Interviewer: The target is a Stage 0 sporulation protein A homolog from Bacillota, possibly a single domain of it: MKILLFDDHRIFGESLSKLLEDWDAISICHYVSNETEFWNILSVDEWDIVLLDVNLRDQSKNSGIDLIEKIYNKKPKTKVAMLSSYDMPVYRQEALKRGAVSYIDKSASADELVKKLTAISKGHKSTTPPLLDPLTDREAEIIKAIGTGKTKHEIAQELYISERTLYNHIQSIYDKLGAKNAIEAYNKAIALGYITPLI

The starting nanobody is: EVQLVESGGGLVQAGGSLGLSCSASGLIFSESIMGWYRQAPGKQREFVARILYKGKTDYADTVKGRFTISRDNAKNTVYLQMNSLKPEDTAVYYCSSLARGSGIYWGQGTLVTVSS

Structure prediction before any mutation:
Amino acid sequence: MKILLFDDHRIFGESLSKLLEDWDAISICHYVSNETEFWNILSVDEWDIVLLDVNLRDQSKNSGIDLIEKIYNKKPKTKVAMLSSYDMPVYRQEALKRGAVSYIDKSASADELVKKLTAISKGHKSTTPPLLDPLTDREAEIIKAIGTGKTKHEIAQELYISERTLYNHIQSIYDKLGAKNAIEAYNKAIALGYITPLI
Amino acid sequence: EVQLVESGGGLVQAGGSLGLSCSASGLIFSESIMGWYRQAPGKQREFVARILYKGKTDYADTVKGRFTISRDNAKNTVYLQMNSLKPEDTAVYYCSSLARGSGIYWGQGTLVTVSS
């Protein structure tokens, strides 16, 4: 199988690509460190799997998740698998929804990774339990706004809803997250991936 | 600066053979994936063959069994032996190099014309 690895962490990308090429099942694993090189290489060759990092520093606001549909538009036969340092269920769900065939933890052993890549090349998809009772788009907007320190009045005005309607959304957020207060809800939203922490 | 210089292109009759070579400089050749691509007039550049630093090879389906890629790390040179040539093989042939964490580098190309 032919693998294109896109990750902005050079030591990881160089080491992983070199390691993967020691396996008979992998004819090539080429590593690129930036998006311009990625698109150039993708355009001139056929790849079985794109291994795509979720967090691409060169795109400070964008995740690798934003590239999934663009890759399929250019190369509809190429399969996209995500790599992540953290298991964030919301990011996993979004990646799979956009057509990624797998979401792989970077802490996986080389043997585990090759098994997953081999299964992907044979047409198997990663199964992931769905989020139990996910936030709606409106609820996700609200939990983000609470995290910025805006008052309920300010949030209600910006979203063009009454404060009573906002209160109902907040209670739904607390119920869905299993939270007792705004601090707990905010921390759980970060852990699930609804909110990207400042780093 | 990476430089790739192809040679050996020319005119050949269908069913004939031709050998291409590519001299590389400005790179660590023993750690580079070397390859050949081709571009016919009005078409996109397409993969032909590659050879990894450990000698593993990969070919496009259209050239398997007819073309052979090889490398000489001592001479910093990659070769493409083309046998049983067809008119469809007519193209500009480009040498390529890939190093980990970088993009693809291209030579200037050498024209191969296969007459019927």

Where do they meet?

Designer: All structures and binding outcomes here are predictions, with no measurements behind them. Numbering is sequential along each chain. The nanobody's CDR3 lies across the target's E14–E21 helix face and the strand around H30 and Y31, reaching E37 and I41. CDR2 meets target D22, I26, I28 and D45, CDR1 touches I28, and the framework meets V44 and D45.

Interviewer: What's the verdict on A99Y in the nanobody's CDR3?

Designer: Neutral, with predicted binding unchanged. Alanine only grazes target H30 and Y31, and tyrosine just brushes H30, so the ring adds little.

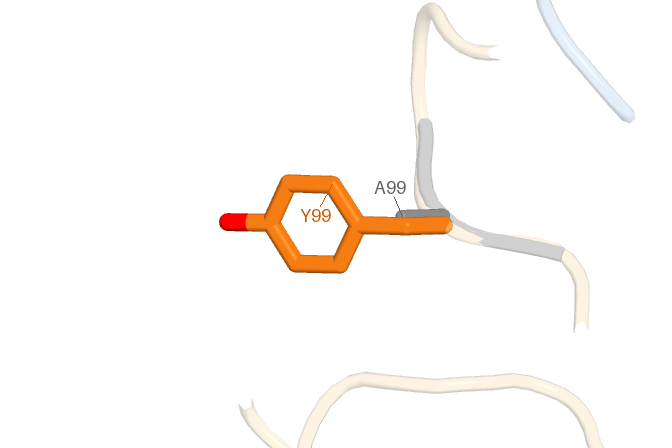
A99Y, with the old side chain gray and the new one orange; target residues, blue in close-ups, are too distant to appear. These views use one predicted model apiece and draw its polar contacts as dashes; a bond that most other predictions lack is treated as absent in the text.

Interviewer: Is binding gained or reduced with Y53H in CDR2?

Designer: Neither, as modelled. Both rings only skim target E21, and the starting design remains the baseline.

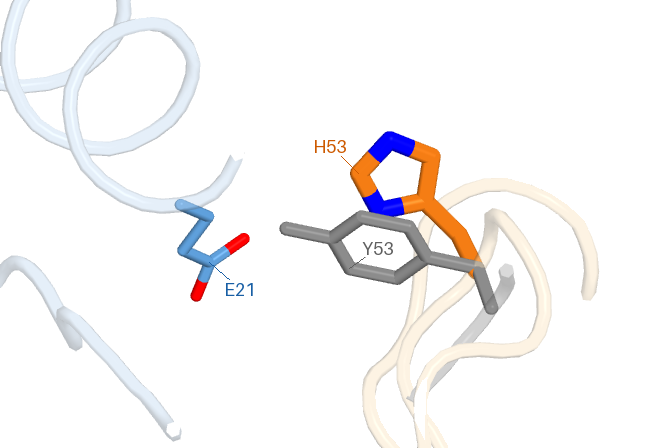
Y53H beside target E21.

Interviewer: Does binding get worse or better with K56T/R100H/G101Y?

Designer: Far worse, most likely, and no reliable bound arrangement emerges. In the baseline, K56 hydrogen-bonds to the target's I26 backbone, R100 lies along the helix and salt-bridges E21, and G101's backbone bonds to Y31 and S33. This mutant can't separate the three edits.

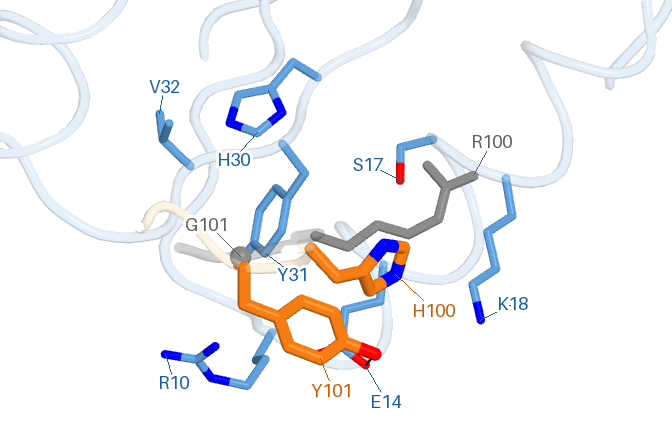
R100H/G101Y near target R10, E14, S17, K18 and Y31.

Interviewer: Is I104L in CDR3 better, worse or the same as the baseline?

Designer: Worse, by prediction. Leucine still rests on target I41, but the nanobody's W106 loses contact with V44. Isoleucine's branching may fit this hydrophobic patch better.

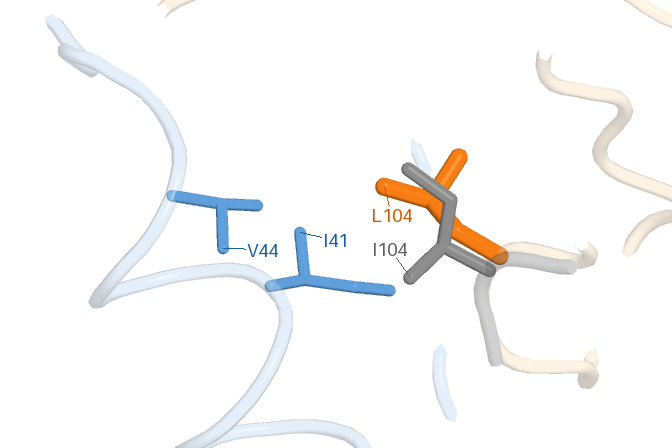
I104L with target I41 and V44.

Interviewer: Suppose I say R100W would impair recognition of the target. True?

Designer: True, severely, in the prediction, which finds no convincing complex. Arginine lies against target E14 and K18, hydrogen-bonds to S17 and pairs with E21. A bulky, rigid indole probably suits that polar surface poorly.

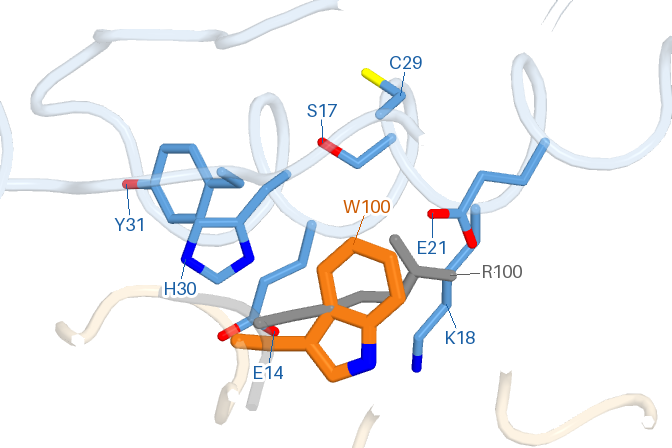
R100W among target E14, S17, K18 and E21.

Interviewer: What's the verdict on G101A?

Designer: Unfavourable, with weaker predicted binding. Alanine leans on target Y31 but loses glycine's backbone bonds to Y31 and S33. The nanobody's I33 also leaves I28, and its Y37 loses a bond to D45, suggesting that the methyl shifts the fit.

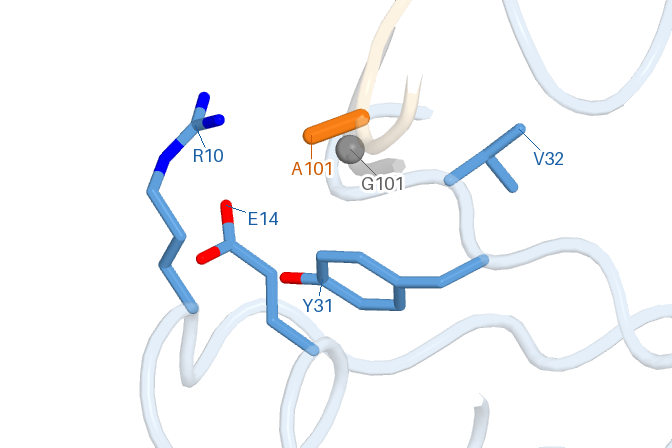
G101A near target R10, E14, Y31 and V32.

Interviewer: Is binding gained or reduced with L98M in CDR3?

Designer: Gained, computationally, so this becomes the baseline. Both side chains sit against target H30 and I41. Methionine's flexibility may let it settle more comfortably, though the contacts show no difference.

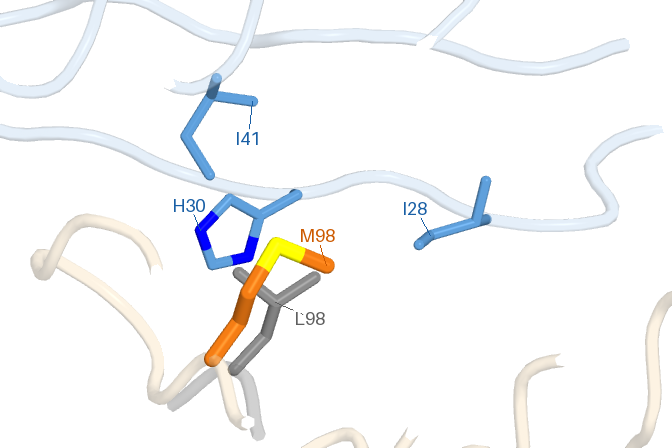
L98M with target I28, H30 and I41.

Interviewer: Does binding get worse or better with S32N/A99K/R100Q?

Designer: Better, most likely, and all three edits carry forward. Position 32 in CDR1 has no lasting contact either way, and K99 only grazes target H30. Arginine 100 pairs with target E21 but sits near positive K18. Neutral glutamine avoids that repulsion and hydrogen-bonds to S17, E21 and the backbone of C29 and Y31. The nanobody's K56 also gains a bond to the W23 backbone, and its D58 meets S27. Glutamine is a plausible contributor, but its effect isn't isolated.

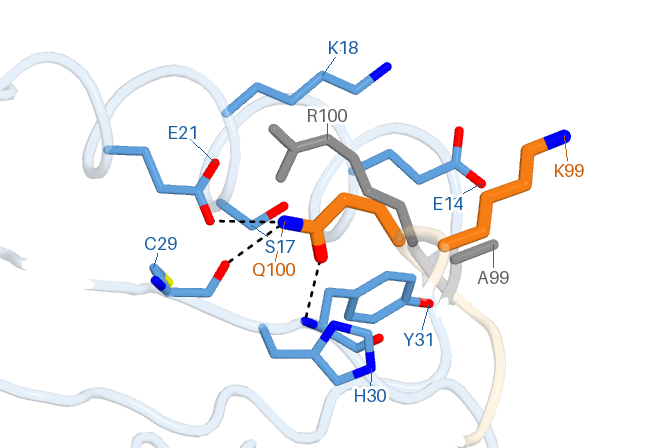
A99K/R100Q near target S17, K18, E21, C29 and Y31.

Interviewer: Is L52T/K56G/S102W better, worse or the same?

Designer: Much worse, as computed. Threonine gives up leucine's packing on target E21, and glycine removes lysine's bonds to the backbone of E21, W23 and I26. The nanobody's D58 leaves S27, although its Y37 gains contact with V44. Tryptophan keeps serine's backbone bond to H30, so the CDR2 losses look the likelier cause, without proof.

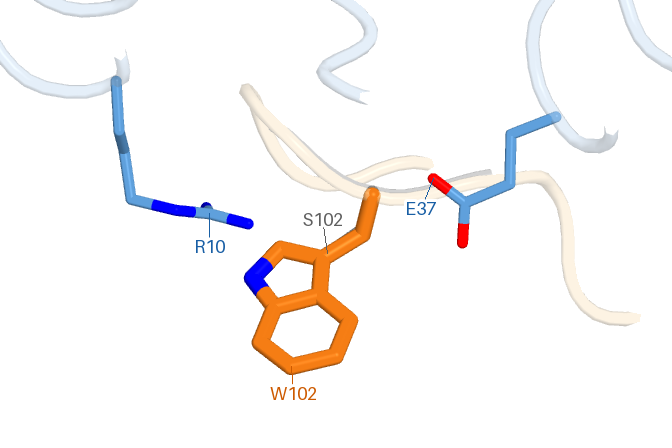
S102W near target R10 and E37.

Interviewer: L52F would impair recognition. True?

Designer: True, according to the prediction. Phenylalanine keeps leucine's contact with target E21 and adds I28, but the nanobody loses I33's packing on I28, K54's salt bridge to D22 and K56's bond to W23. The ring seems to crowd its neighbours.

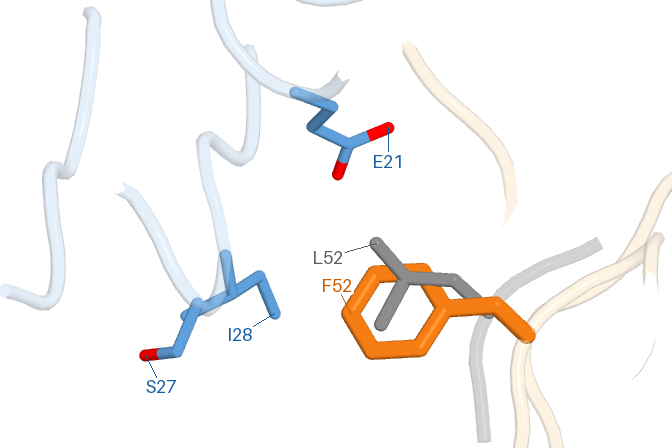
L52F with target E21, S27 and I28.

Interviewer: What's the verdict on L52D/D58S/Q100S?

Designer: Very unfavourable, with far weaker binding expected. Aspartate 52 loses contact with target E21, perhaps repelled by it, and serine 58 hardly reaches S27. Serine 100 appears too short for glutamine's hydrogen bonds. The nanobody's K56 also lets go of E21 and W23. Any of the edits could contribute.

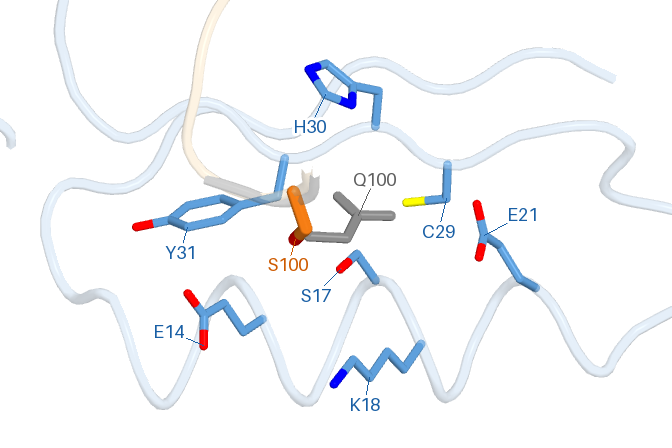
Q100S near target S17, E21, C29 and Y31.

Interviewer: Is binding gained or reduced with S102G?

Designer: Neither; it's predicted to hold steady. This CDR3 residue bonds to target H30 through its backbone, which glycine does too. The baseline keeps serine.

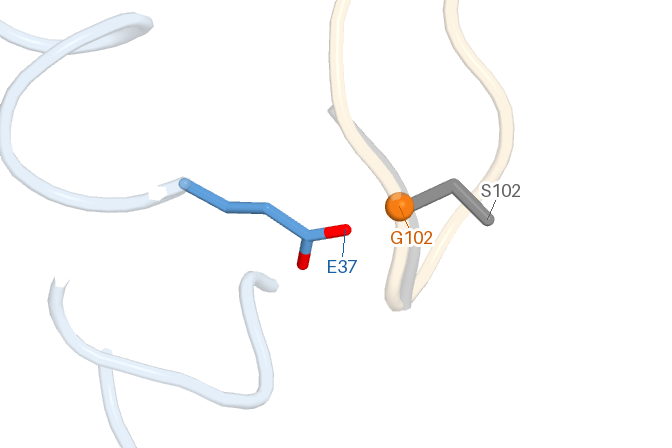
S102G beside target E37.

Interviewer: Does binding get worse or better with Q100H?

Designer: Most likely neither. Histidine drops glutamine's bonds to target S17, E21 and C29, but keeps the one to Y31 and nestles against K18, H30 and Y31. Packing may compensate for the lost bonds. Glutamine stays.

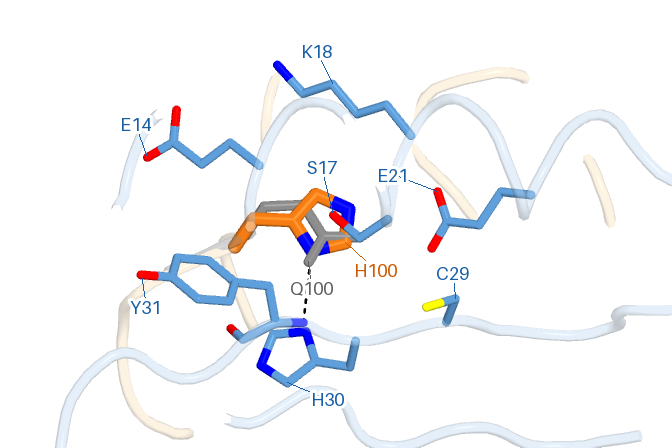
Q100H among target S17, K18, E21, H30 and Y31.

Interviewer: Is R50G in CDR2 better, worse or the same?

Designer: Far worse, in the model. Arginine lies over target I28 and salt-bridges D45, offering both a hydrocarbon stem and a positive tip. Glycine supplies neither, and the nanobody's Q100 also loses its bond to S17.

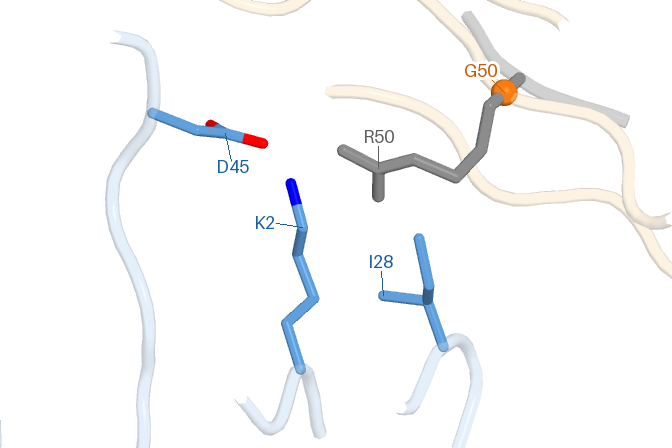
R50G with target K2, I28 and D45.

Interviewer: G101Y would impair recognition. True?

Designer: True, and the predicted loss is large, with no dependable binding position. Glycine holds the loop's backbone against target Y31 and S33, where a large ring probably won't fit. This edit could account for the earlier K56T/R100H/G101Y result, though the baseline differs.

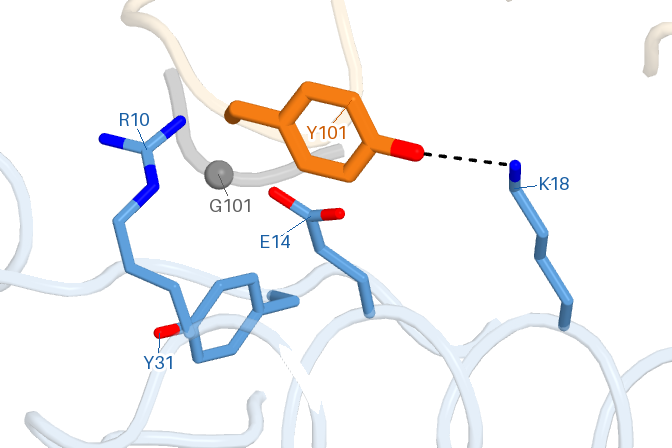
G101Y near target R10, E14, K18 and Y31.

Interviewer: What's the verdict on I33T in CDR1?

Designer: Favourable: predicted binding improves, and this is the new baseline. Isoleucine rests on target I28, whereas the smaller, polar threonine scarcely touches it. The contacts don't explain the gain.

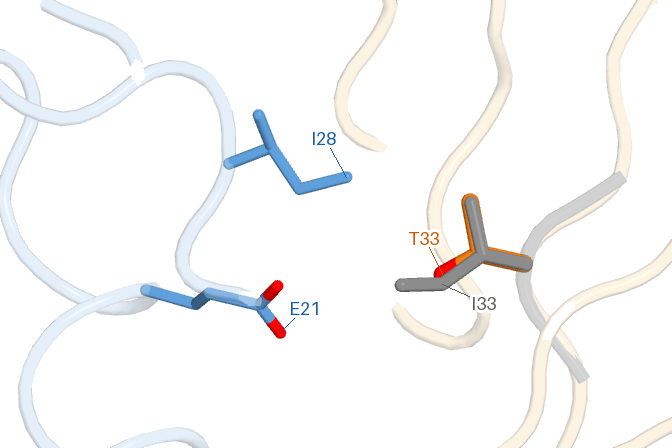
I33T with target E21 and I28.

Interviewer: Is binding gained or reduced with G101N?

Designer: Neither, by prediction. Glycine's backbone now bonds to target R10 and Y31. Asparagine loses the R10 bond but keeps the Y31 backbone pairing, packs against Y31 and hydrogen-bonds to S33, while the nanobody's Q100 leaves K18. Its polar contacts may pay for its size, as alanine's methyl apparently can't. Glycine stays.

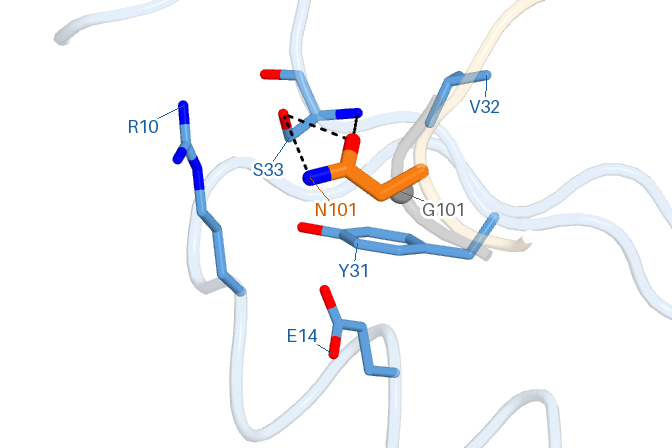
G101N near target R10, Y31, V32 and S33.

Interviewer: Does binding get worse or better with M98L/Q100R/G101S?

Designer: Worse, most likely. Leucine touches target H30, as methionine does. Arginine salt-bridges E21 but returns positive charge beside K18 and loses glutamine's bonds to the C29 and Y31 backbone. Serine keeps the Y31 pairing and hydrogen-bonds to R10 and E14. The two reversions may outweigh that, but serine's own effect is unknown.

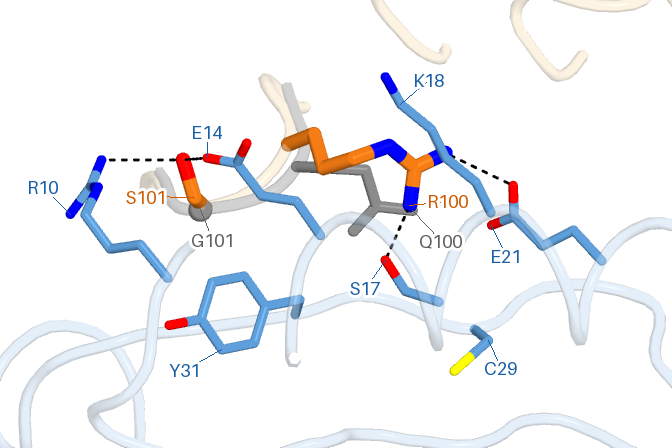
Q100R/G101S among target R10, E14, K18, E21 and Y31.

Interviewer: Which design comes out best overall?

Designer: The one carrying S32N/I33T/L98M/A99K/R100Q, predicted to bind far better than the start, with a confidently modelled interface: EVQLVESGGGLVQAGGSLGLSCSASGLIFSENTMGWYRQAPGKQREFVARILYKGKTDYADTVKGRFTISRDNAKNTVYLQMNSLKPEDTAVYYCSSMKQGSGIYWGQGTLVTVSS

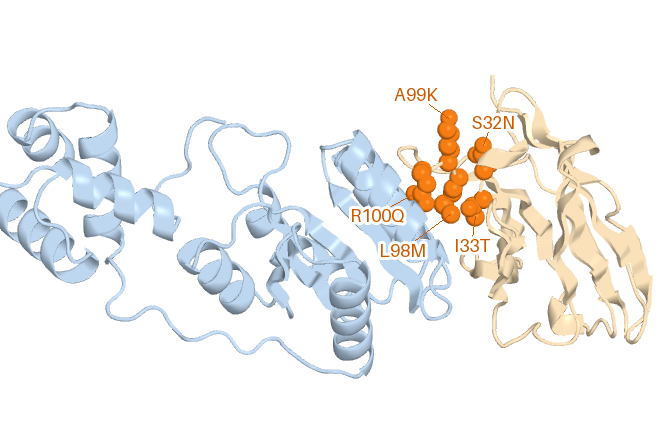
The final complex, with the target pale blue, the nanobody pale orange and changed side chains as orange spheres.

Interviewer: What does this target want from a binder?

Designer: The predictions favor a CDR3 whose backbone bonds to target H30, Y31 and E37. Nanobody position 101 suits glycine, or asparagine with its extra hydrogen bonds. Position 100 suits a medium-sized polar residue, glutamine or histidine, between the helix and strand. Methionine is preferred at 98 against H30, and isoleucine at 104, beside W106 on the target's I41/V44 patch.

In CDR2, they favor R50 reaching target D45 and leucine at 52 against E21. The best design also keeps K54 paired with D22 and K56 bonded to the target's backbone, though neither is tested alone. Threonine is preferred to isoleucine at 33, while 53, 99 and 102 tolerate the single edits tried.

The edits to avoid, on these predictions, are tryptophan at 100, tyrosine or alanine at 101, phenylalanine at 52, leucine at 104 and removal of the arginine at 50.